Designing a nanobody against a DUF3006 domain-containing protein

This site on a protein from unclassified Halobacteriales poses a problem of mixed chemistry: arginines lie among acidic and hydrophobic side chains, across helices, strand and loops. A binder must cover the greasy patches while satisfying the charges and backbone groups it buries.

Target: MVQCWLVERDYGSRNLITLVYATPDGEREHRKEIPVTAIRNGAVTVTAAKAIDETDLTAAADPDRYRQEIERLRDEHEPDDTL

Starting nanobody: QVQLQESGGGLVQAGGSLRLSCAASERSSSISTVGWFRQGPGKEREFAAAIDLVLEKTYYADSVKGRFTISRDNDKNTVYLQMNSLKPDDTAVYYCAAASSKGFLWPYYPGSYEYWGQGTQVTVSS

Predicted starting complex, target first:
Amino acid sequence: MVQCWLVERDYGSRNLITLVYATPDGEREHRKEIPVTAIRNGAVTVTAAKAIDETDLTAAADPDRYRQEIERLRDEHEPDDTL
Amino acid sequence: QVQLQESGGGLVQAGGSLRLSCAASERSSSISTVGWFRQGPGKEREFAAAIDLVLEKTYYADSVKGRFTISRDNDKNTVYLQMNSLKPDDTAVYYCAAASSKGFLWPYYPGSYEYWGQGTQVTVSS
């Protein structure tokens, strides 16, 4: 389990939200699409960070940007802050 | 390009209320979040409130919670900031800002917003 931080949130045209969590060094990511309705009705809570199994991580799409974003996020947020 | 126009500012006595409006120059389905920021005399611009139009969630700075309410008009391309129980410390230029549906992360960070209005002055007298 690695603590990963939310580095990207994109709304799609299909009523889906893409969430990207990255490892602190920015090198690995977890990317998942979630229905907007699941967030609206509270079935899914979007937090600033979450623990992710290393087997669920893949190479990050934008490592340098993600690392810089995580440095800022950790200064400004607690891991369980919600969006 | 989206242009934002604030209105509703003015002079009000402490304890009073004002409602600010933020209207977009054109309808844009790509705008996911509208926020309000303020800049008091000699201070940096600070977050006040935001609404995520996709998730239907609202966000408030601690300094305004319970006093300010952000909302949208379902029939208009307009977002409102209702400001109640105003204090002299609320004196500032209030800016409306908008963010697209891409790459947006945090509603309280000014760098998340692509479009900014010109600002409307709110002055709260004792």
């Amino acid at each position: 389990m690695v603590q990963c931080w939310l580095v990207e949130r994109d709304y799609g045209s299909r009523n889906l939200i893409t969430l990207v969590y990255a490892t602190p060094d920015g090198e690995r990511e977890h990317r998942k699409e979630i229905p907007v309705t699941a967030i609206r009705n509270g079935a899914v809570t979007v937090t600033a960070a979450k623990a992710i199994d290393e087997t669920d991580l893949t190479a990050a799409a934008d490592p340098d940007r993600y690392r810089q974003e995580i440095e800022r996020l950790r200064d400004e947020h607690e891991p369980d802050d919600t969006l | 390009q989206v242009q934002l126009q604030e209105s509703g500012g003015g002079l009000v006595q402490a304890g009073g209320s004002l409602r600010l409006s933020c209207a977009a120059s054109e309808r844009s389905s790509s705008i996911s979040t509208v926020g309000w920021f303020r800049q008091g005399p000699g201070k940096e611009r600070e977050f006040a409130a935001a609404i995520d139009l996709v998730l239907e969630k609202t966000y408030y700075a601690d300094s305004v919670k319970g006093r300010f309410t952000i909302s949208r008009d379902n029939d208009k391309n307009t977002v409102y900031l209702q400001m109640n129980s105003l204090k002299p410390d609320d004196t500032a230029v209030y800016y409306c800002a908008a963010a697209s549906s891409k790459g947006f992360l945090w509603p309280y960070y000014p760098g998340s917003y692509e479009y900014w209005g010109q600002g409307t002055q709110v002055t709260v007298s004792s």

All structures and binding effects here are computed and would need confirming by experiment. Numbering is sequential along each chain, without an antibody scheme. Mutations are always in the nanobody, and each mutant is compared with the parent sequence, the best design so far.

1. In CDR2, Glu56 forms a salt bridge with target Arg40. Does p.Glu56Gln weaken binding? Prediction: No, binding looks unaffected. Glutamine still lies against Arg40 without the charge pair, suggesting that the bridge adds little. The parent sequence stays.

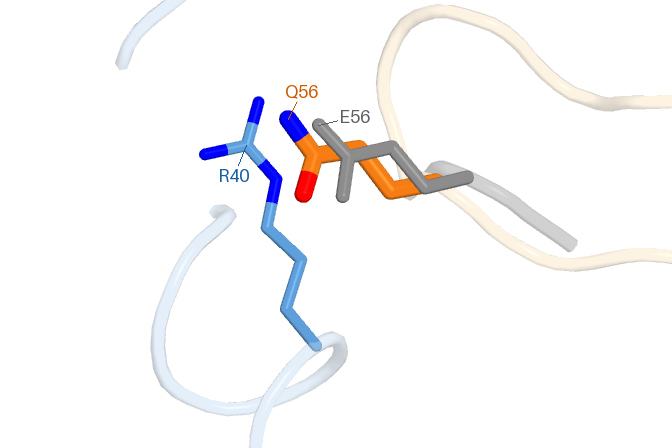
The p.Glu56Gln site beside target Arg40, with the old side chain gray, the new one orange and the target blue. These views use one predicted model apiece and draw its polar contacts as dashes; only those that persist from model to model count as bonds in the text.

2. Leu55 touches target Tyr11 and Ile39; in CDR3, Ser101 contacts and shares a backbone hydrogen bond with target Tyr11, while Tyr108 meets target His77. Does a mutant with p.Leu55Asp, p.Ser101Ile and p.Tyr108Thr hold the target more tightly? Prediction: Seemingly not; its grip loosens. It cannot be placed reliably and is dropped. Aspartate may suit leucine's hydrophobic niche poorly, though no mutation is tested alone.

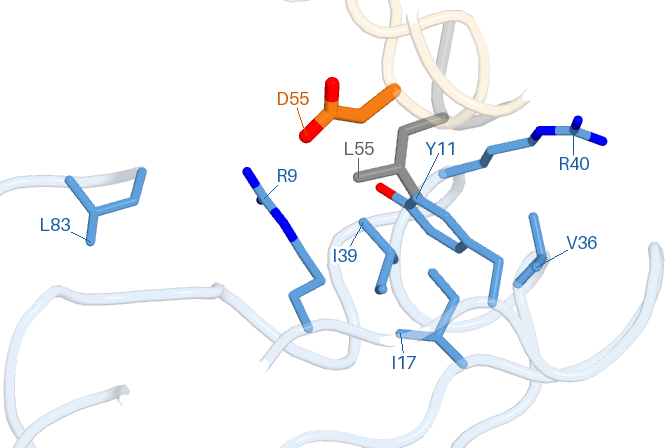
The p.Leu55Asp site with target Tyr11, Val36 and Ile39.

3. Glu56 pairs with target Arg40. Is there any binding benefit from reversing its charge with p.Glu56Arg? Prediction: No benefit, no harm. Arginine rests against Arg40 despite the like charge. With acidic, neutral and basic residues faring alike, charge seems unimportant here. Glu56 stays.

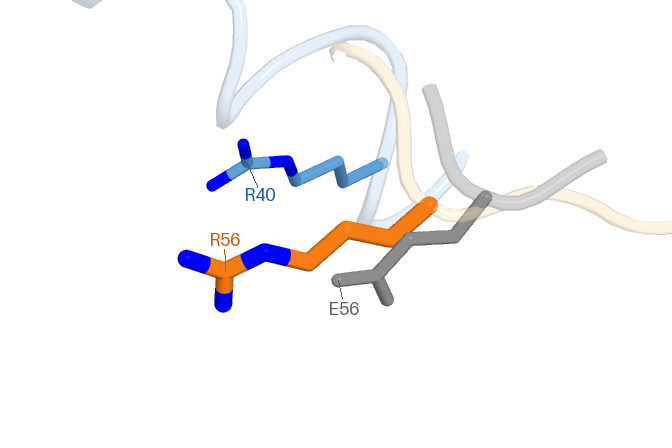
The p.Glu56Arg site beside target Arg40.

4. Ser30 in CDR1 has no steady partner, Phe104 touches target Arg9, and Leu105 touches target Val7 and Glu69. Do p.Ser30Asp, p.Phe104Glu and p.Leu105Pro weaken binding? Prediction: No, they strengthen it greatly. Glu104 bridges to target Arg72 despite sitting near Glu69, and Pro105 lies along the target strand from Leu6 to Arg9. Asp30 finds no partner. Target Arg9 trades its salt bridge with binder Asp52 for hydrogen bonds to Ser32 and the backbones of Ser100 and Ser101. Proline may brace the loop against the strand, but credit belongs to the set, which enters the parent sequence.

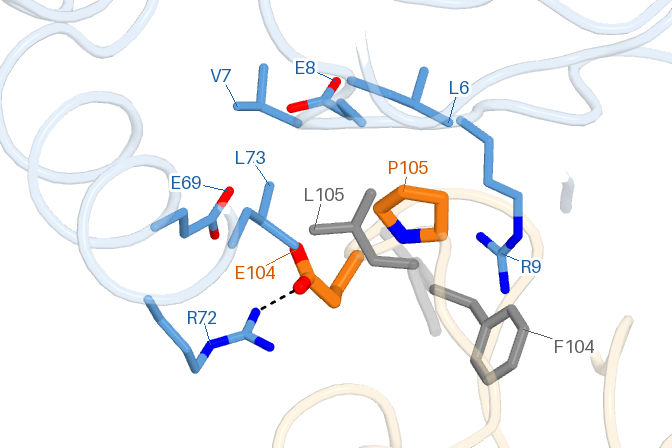
The p.Leu105Pro and p.Phe104Glu sites with target Leu6 to Arg9, Glu69 and Arg72.

5. Glu114 in CDR3 makes no lasting target contact. Does the p.Glu114Lys mutant hold on more tightly? Prediction: Seemingly yes. Lysine also stays clear of the target, while Ser101 and Pro105 lose some contact with it, so the contacts do not explain the gain. Lys114 joins the parent sequence.

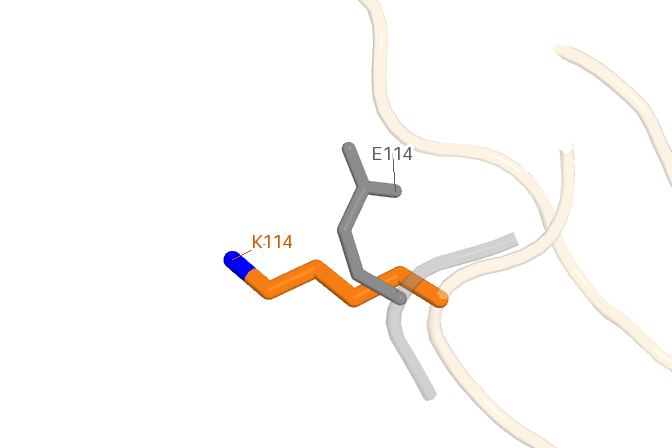
The p.Glu114Lys site, with no target residue close enough to draw.

6. Val54 touches target Tyr11 and Val36, and its backbone hydrogen-bonds to target Arg40. Lys102 meets target Asp10. Tyr109 lies against target Arg72 and hydrogen-bonds to target Glu76 and His77. Any binding benefit from p.Val54Ile, p.Lys102Asn and p.Tyr109Asp? Prediction: None; they are a major liability. No dependable binding arrangement emerges, and the parent sequence stays. Replacing tyrosine's ring with an acid near Glu76 is one possible cause.

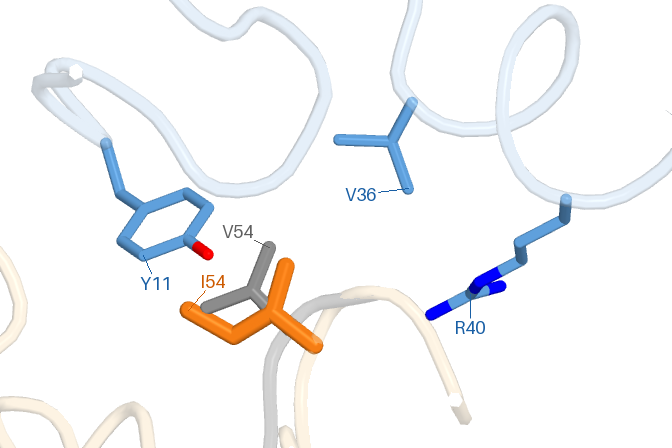
The p.Val54Ile site with target Tyr11, Val36 and Arg40.

7. Ser100's backbone hydrogen-bonds to target Arg9, and Pro105 touches target Leu6, Val7, Glu8 and Leu83. Do p.Ser100Asn and p.Pro105Leu weaken binding? Prediction: Yes, sharply. Asn100 loses contact. Leu105 keeps only Val7 and Glu8, adding a backbone bond to Arg9, and binder Asp52 regains its Arg9 salt bridge. Either mutation may disturb the loop's fit along the strand; neither is kept.

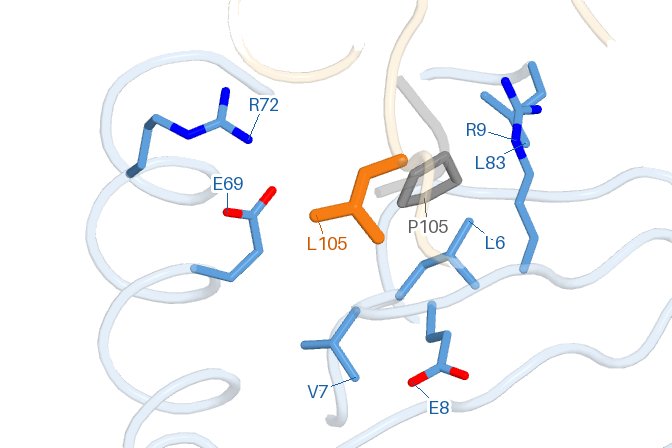
The p.Pro105Leu site with target Leu6 to Arg9 and Leu83.

8. Ser101 shares a backbone hydrogen bond with target Tyr11. Does the p.Ser101Val mutant hold on more tightly? Prediction: Seemingly not; its grip stays similar. Valine keeps the bond and also nestles against Tyr11, so serine's hydroxyl appears dispensable. The parent sequence is unchanged.

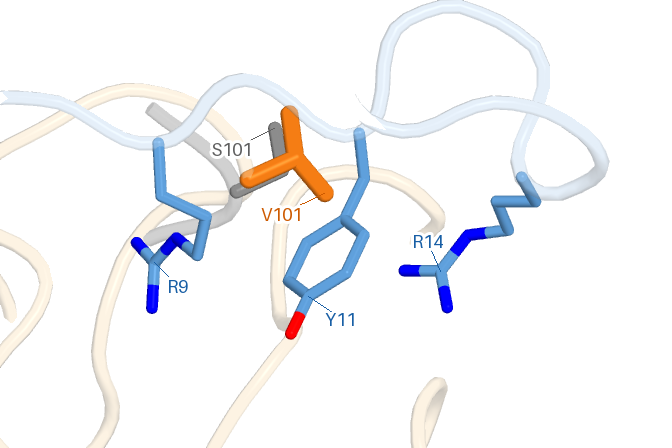
The p.Ser101Val site with target Arg9, Tyr11 and Arg14.

9. Ser101 bonds to target Tyr11, Pro105 lines the target strand, and Tyr109 meets target Arg72, Glu76 and His77. Any binding benefit from p.Ser101Thr, p.Pro105Val and p.Tyr109Asn? Prediction: None; they do serious harm. The mutant's placement is uncertain, and it is discarded. Since similarly shaped valine is tolerated at 101, losing the proline or tyrosine seems the likelier cause.

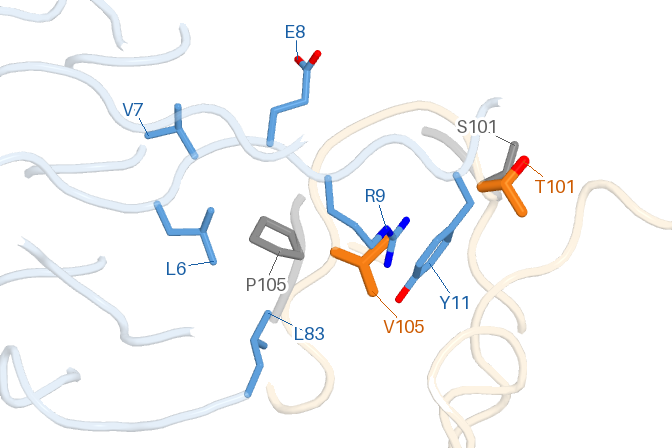
The p.Pro105Val and p.Ser101Thr sites, overlaid on the parent's pose, with target Leu6 to Arg9 and Tyr11.

10. Lys57 hydrogen-bonds to target Leu83's backbone, Glu104 pairs with target Arg72, and Tyr109 bonds to target Glu76 and His77. Do p.Lys57Arg, p.Glu104Gln and p.Tyr109Lys weaken binding? Prediction: Yes, they do. Arg57 adds a bond to target Ile39's backbone, while Lys109 and Lys102 form salt bridges with target Glu76 and Glu8, respectively. Gln104 only grazes the target. The gains apparently cannot replace the Arg72 bridge and tyrosine's broad contact, so the parent sequence stays.

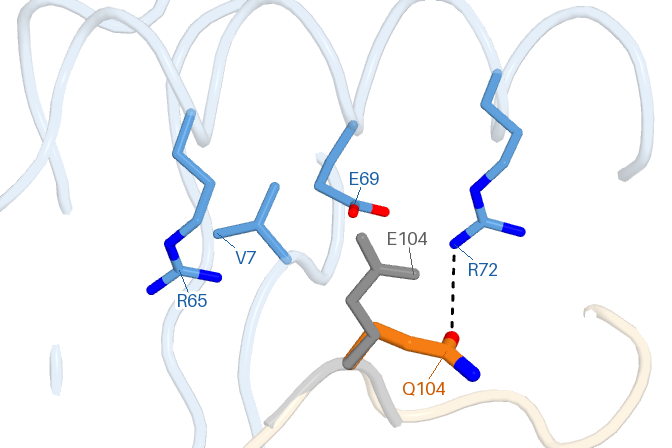
The p.Glu104Gln site with target Val7, Arg65, Glu69 and Arg72.

11. Ser100 and Gly103 bond through their backbones to target Arg9, and Ser101 to target Tyr11. Does a mutant with p.Ser100Trp, p.Ser101Glu and p.Gly103Trp hold on more tightly? Prediction: Seemingly not; its grip loosens greatly. Glu101 keeps its bond, but Trp100 loses contact and Trp103 merely brushes the target. Arg9 now engages binder Thr33 and Asp52. Bulky rings probably hinder close backbone pairing, and the mutant is dropped.

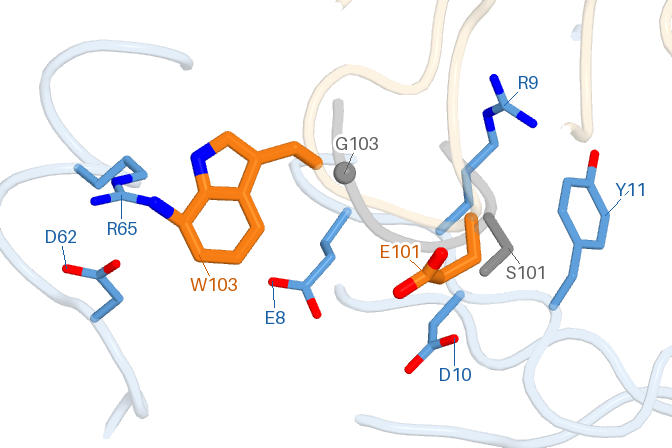
The p.Gly103Trp and p.Ser101Glu sites with target Glu8 to Tyr11 and Arg65.

12. Thr33 in CDR1 grazes target Arg9, and Gly111 in CDR3 has no steady partner. Any binding benefit from p.Thr33Val and p.Gly111Asp? Prediction: Yes, a benefit. Val33 makes no lasting contact, but Asp111 forms a salt bridge with target Arg72, and Pro105 touches Arg9 again. A second acid at Arg72 plausibly helps, although it is not tested alone. Both mutations enter the parent sequence.

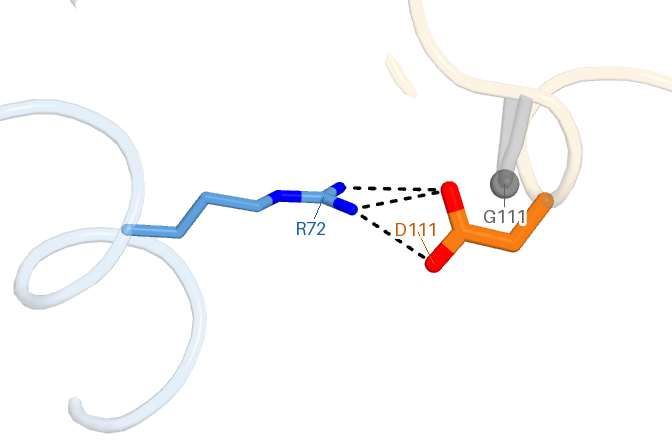
The p.Gly111Asp site beside target Arg72.

13. Ser101 and Gly103 pair backbone to backbone with target Tyr11 and Arg9, respectively. Do p.Ser101Asn and p.Gly103Asp weaken binding? Prediction: Yes, severely. The nanobody docks differently, with Asn101 against target Leu83 and Asp103 out of contact. As with tryptophan, a side chain at 103 may obstruct the pairing. The parent sequence stays.

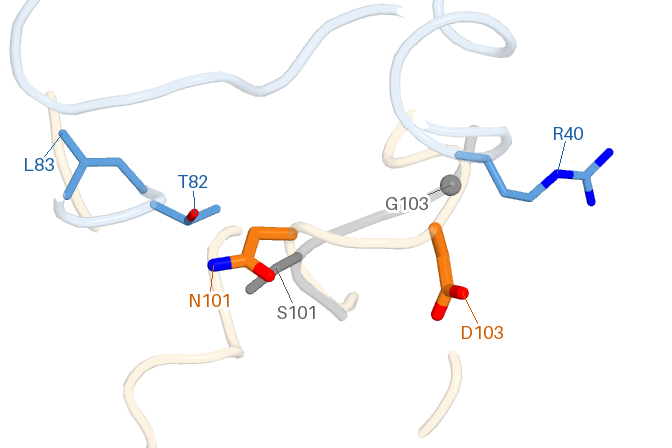
The p.Ser101Asn and p.Gly103Asp sites, with the parent overlaid on the mutant's pose, and target Arg40, Thr82 and Leu83.

14. Ser32 hydrogen-bonds to target Arg9 and touches target Tyr11, Pro105 lines the target strand, and Tyr109 meets target Arg72, Glu76 and His77. Does a mutant with p.Ser32Asn, p.Pro105Phe and p.Tyr109His hold on more tightly? Prediction: Seemingly not; its grip is far looser. Lacking a trustworthy pose, it offers no contacts to interpret, and it is set aside.

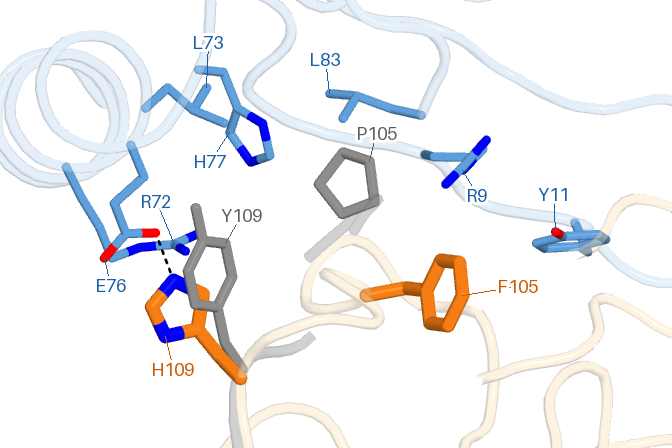
The p.Tyr109His and p.Pro105Phe sites with target Arg9, Arg72, Glu76 and His77.

15. Ser100 bonds to target Arg9, Glu104 pairs with target Arg72, and Pro105 spans target Leu6 to Arg9. Any binding benefit from p.Ser100Leu, p.Glu104Phe and p.Pro105Phe? Prediction: None; they are a heavy liability. Leu100 only skims Arg9, Phe104 meets target Val7, Glu69 and Leu73, and Phe105 retains Arg9 alone. Hydrophobic bulk seems a poor substitute for the salt bridge and strand fit. Nothing is carried forward.

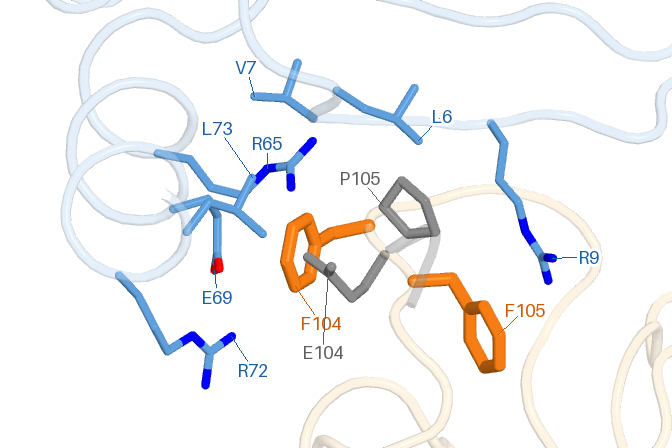
The p.Glu104Phe and p.Pro105Phe sites with target Val7, Arg9, Glu69, Arg72 and Leu73.

16. Ser32 and Ser101 both touch target Tyr11, Ser32 also bonds to target Arg9, and Tyr59 touches target Leu83. Do p.Ser32Val, p.Tyr59Phe and p.Ser101Trp weaken binding? Prediction: Yes, greatly. No convincing pose is found, and the parent sequence stays. Crowding around Tyr11 or loss of Ser32's hydroxyl could contribute.

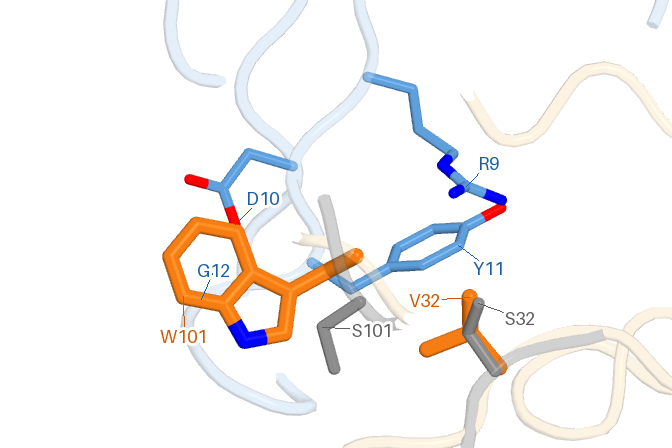
The p.Ser101Trp and p.Ser32Val sites, overlaid on the parent's pose, with target Arg9 to Gly12.

The best design is mutant 12, carrying p.Ser30Asp, p.Thr33Val, p.Phe104Glu, p.Leu105Pro, p.Gly111Asp and p.Glu114Lys. It is predicted to bind far better than the start, with a confidently modelled interface.

Final nanobody: QVQLQESGGGLVQAGGSLRLSCAASERSSDISVVGWFRQGPGKEREFAAAIDLVLEKTYYADSVKGRFTISRDNDKNTVYLQMNSLKPDDTAVYYCAAASSKGEPWPYYPDSYKYWGQGTQVTVSS

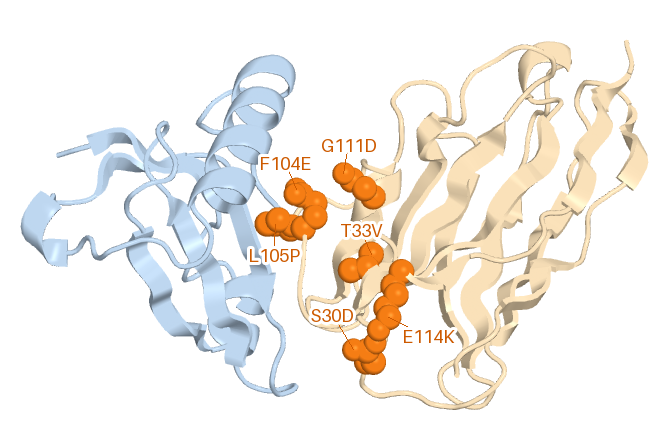
The whole final complex, with the target pale blue, the binder pale orange and side chains that differ from the start as orange spheres.

The predictions favor a CDR3 that lies closely against target Leu6 to Tyr11. Ser100, Ser101 and Gly103 supply backbone hydrogen bonds, and Pro105 covers the strand; valine also serves at 101. They favor acids at binder positions 104 and 111, facing target Arg72, and Tyr109 against target Arg72, Glu76 and His77. Lys114 helps for reasons the contacts do not reveal.

Binder Ser32, Asp52, Val54 and Leu55 surround target Tyr11 with polar and hydrophobic contacts. Trp106, never mutated, joins Lys57 and Tyr59 around target Leu83. Charge at binder position 56 seems to matter little.

The predictions argue against enlarging binder residues 100 or 103, removing the acid at 104, or replacing Pro105 or Tyr109. These warnings all come from combined mutations, so each position's share remains uncertain.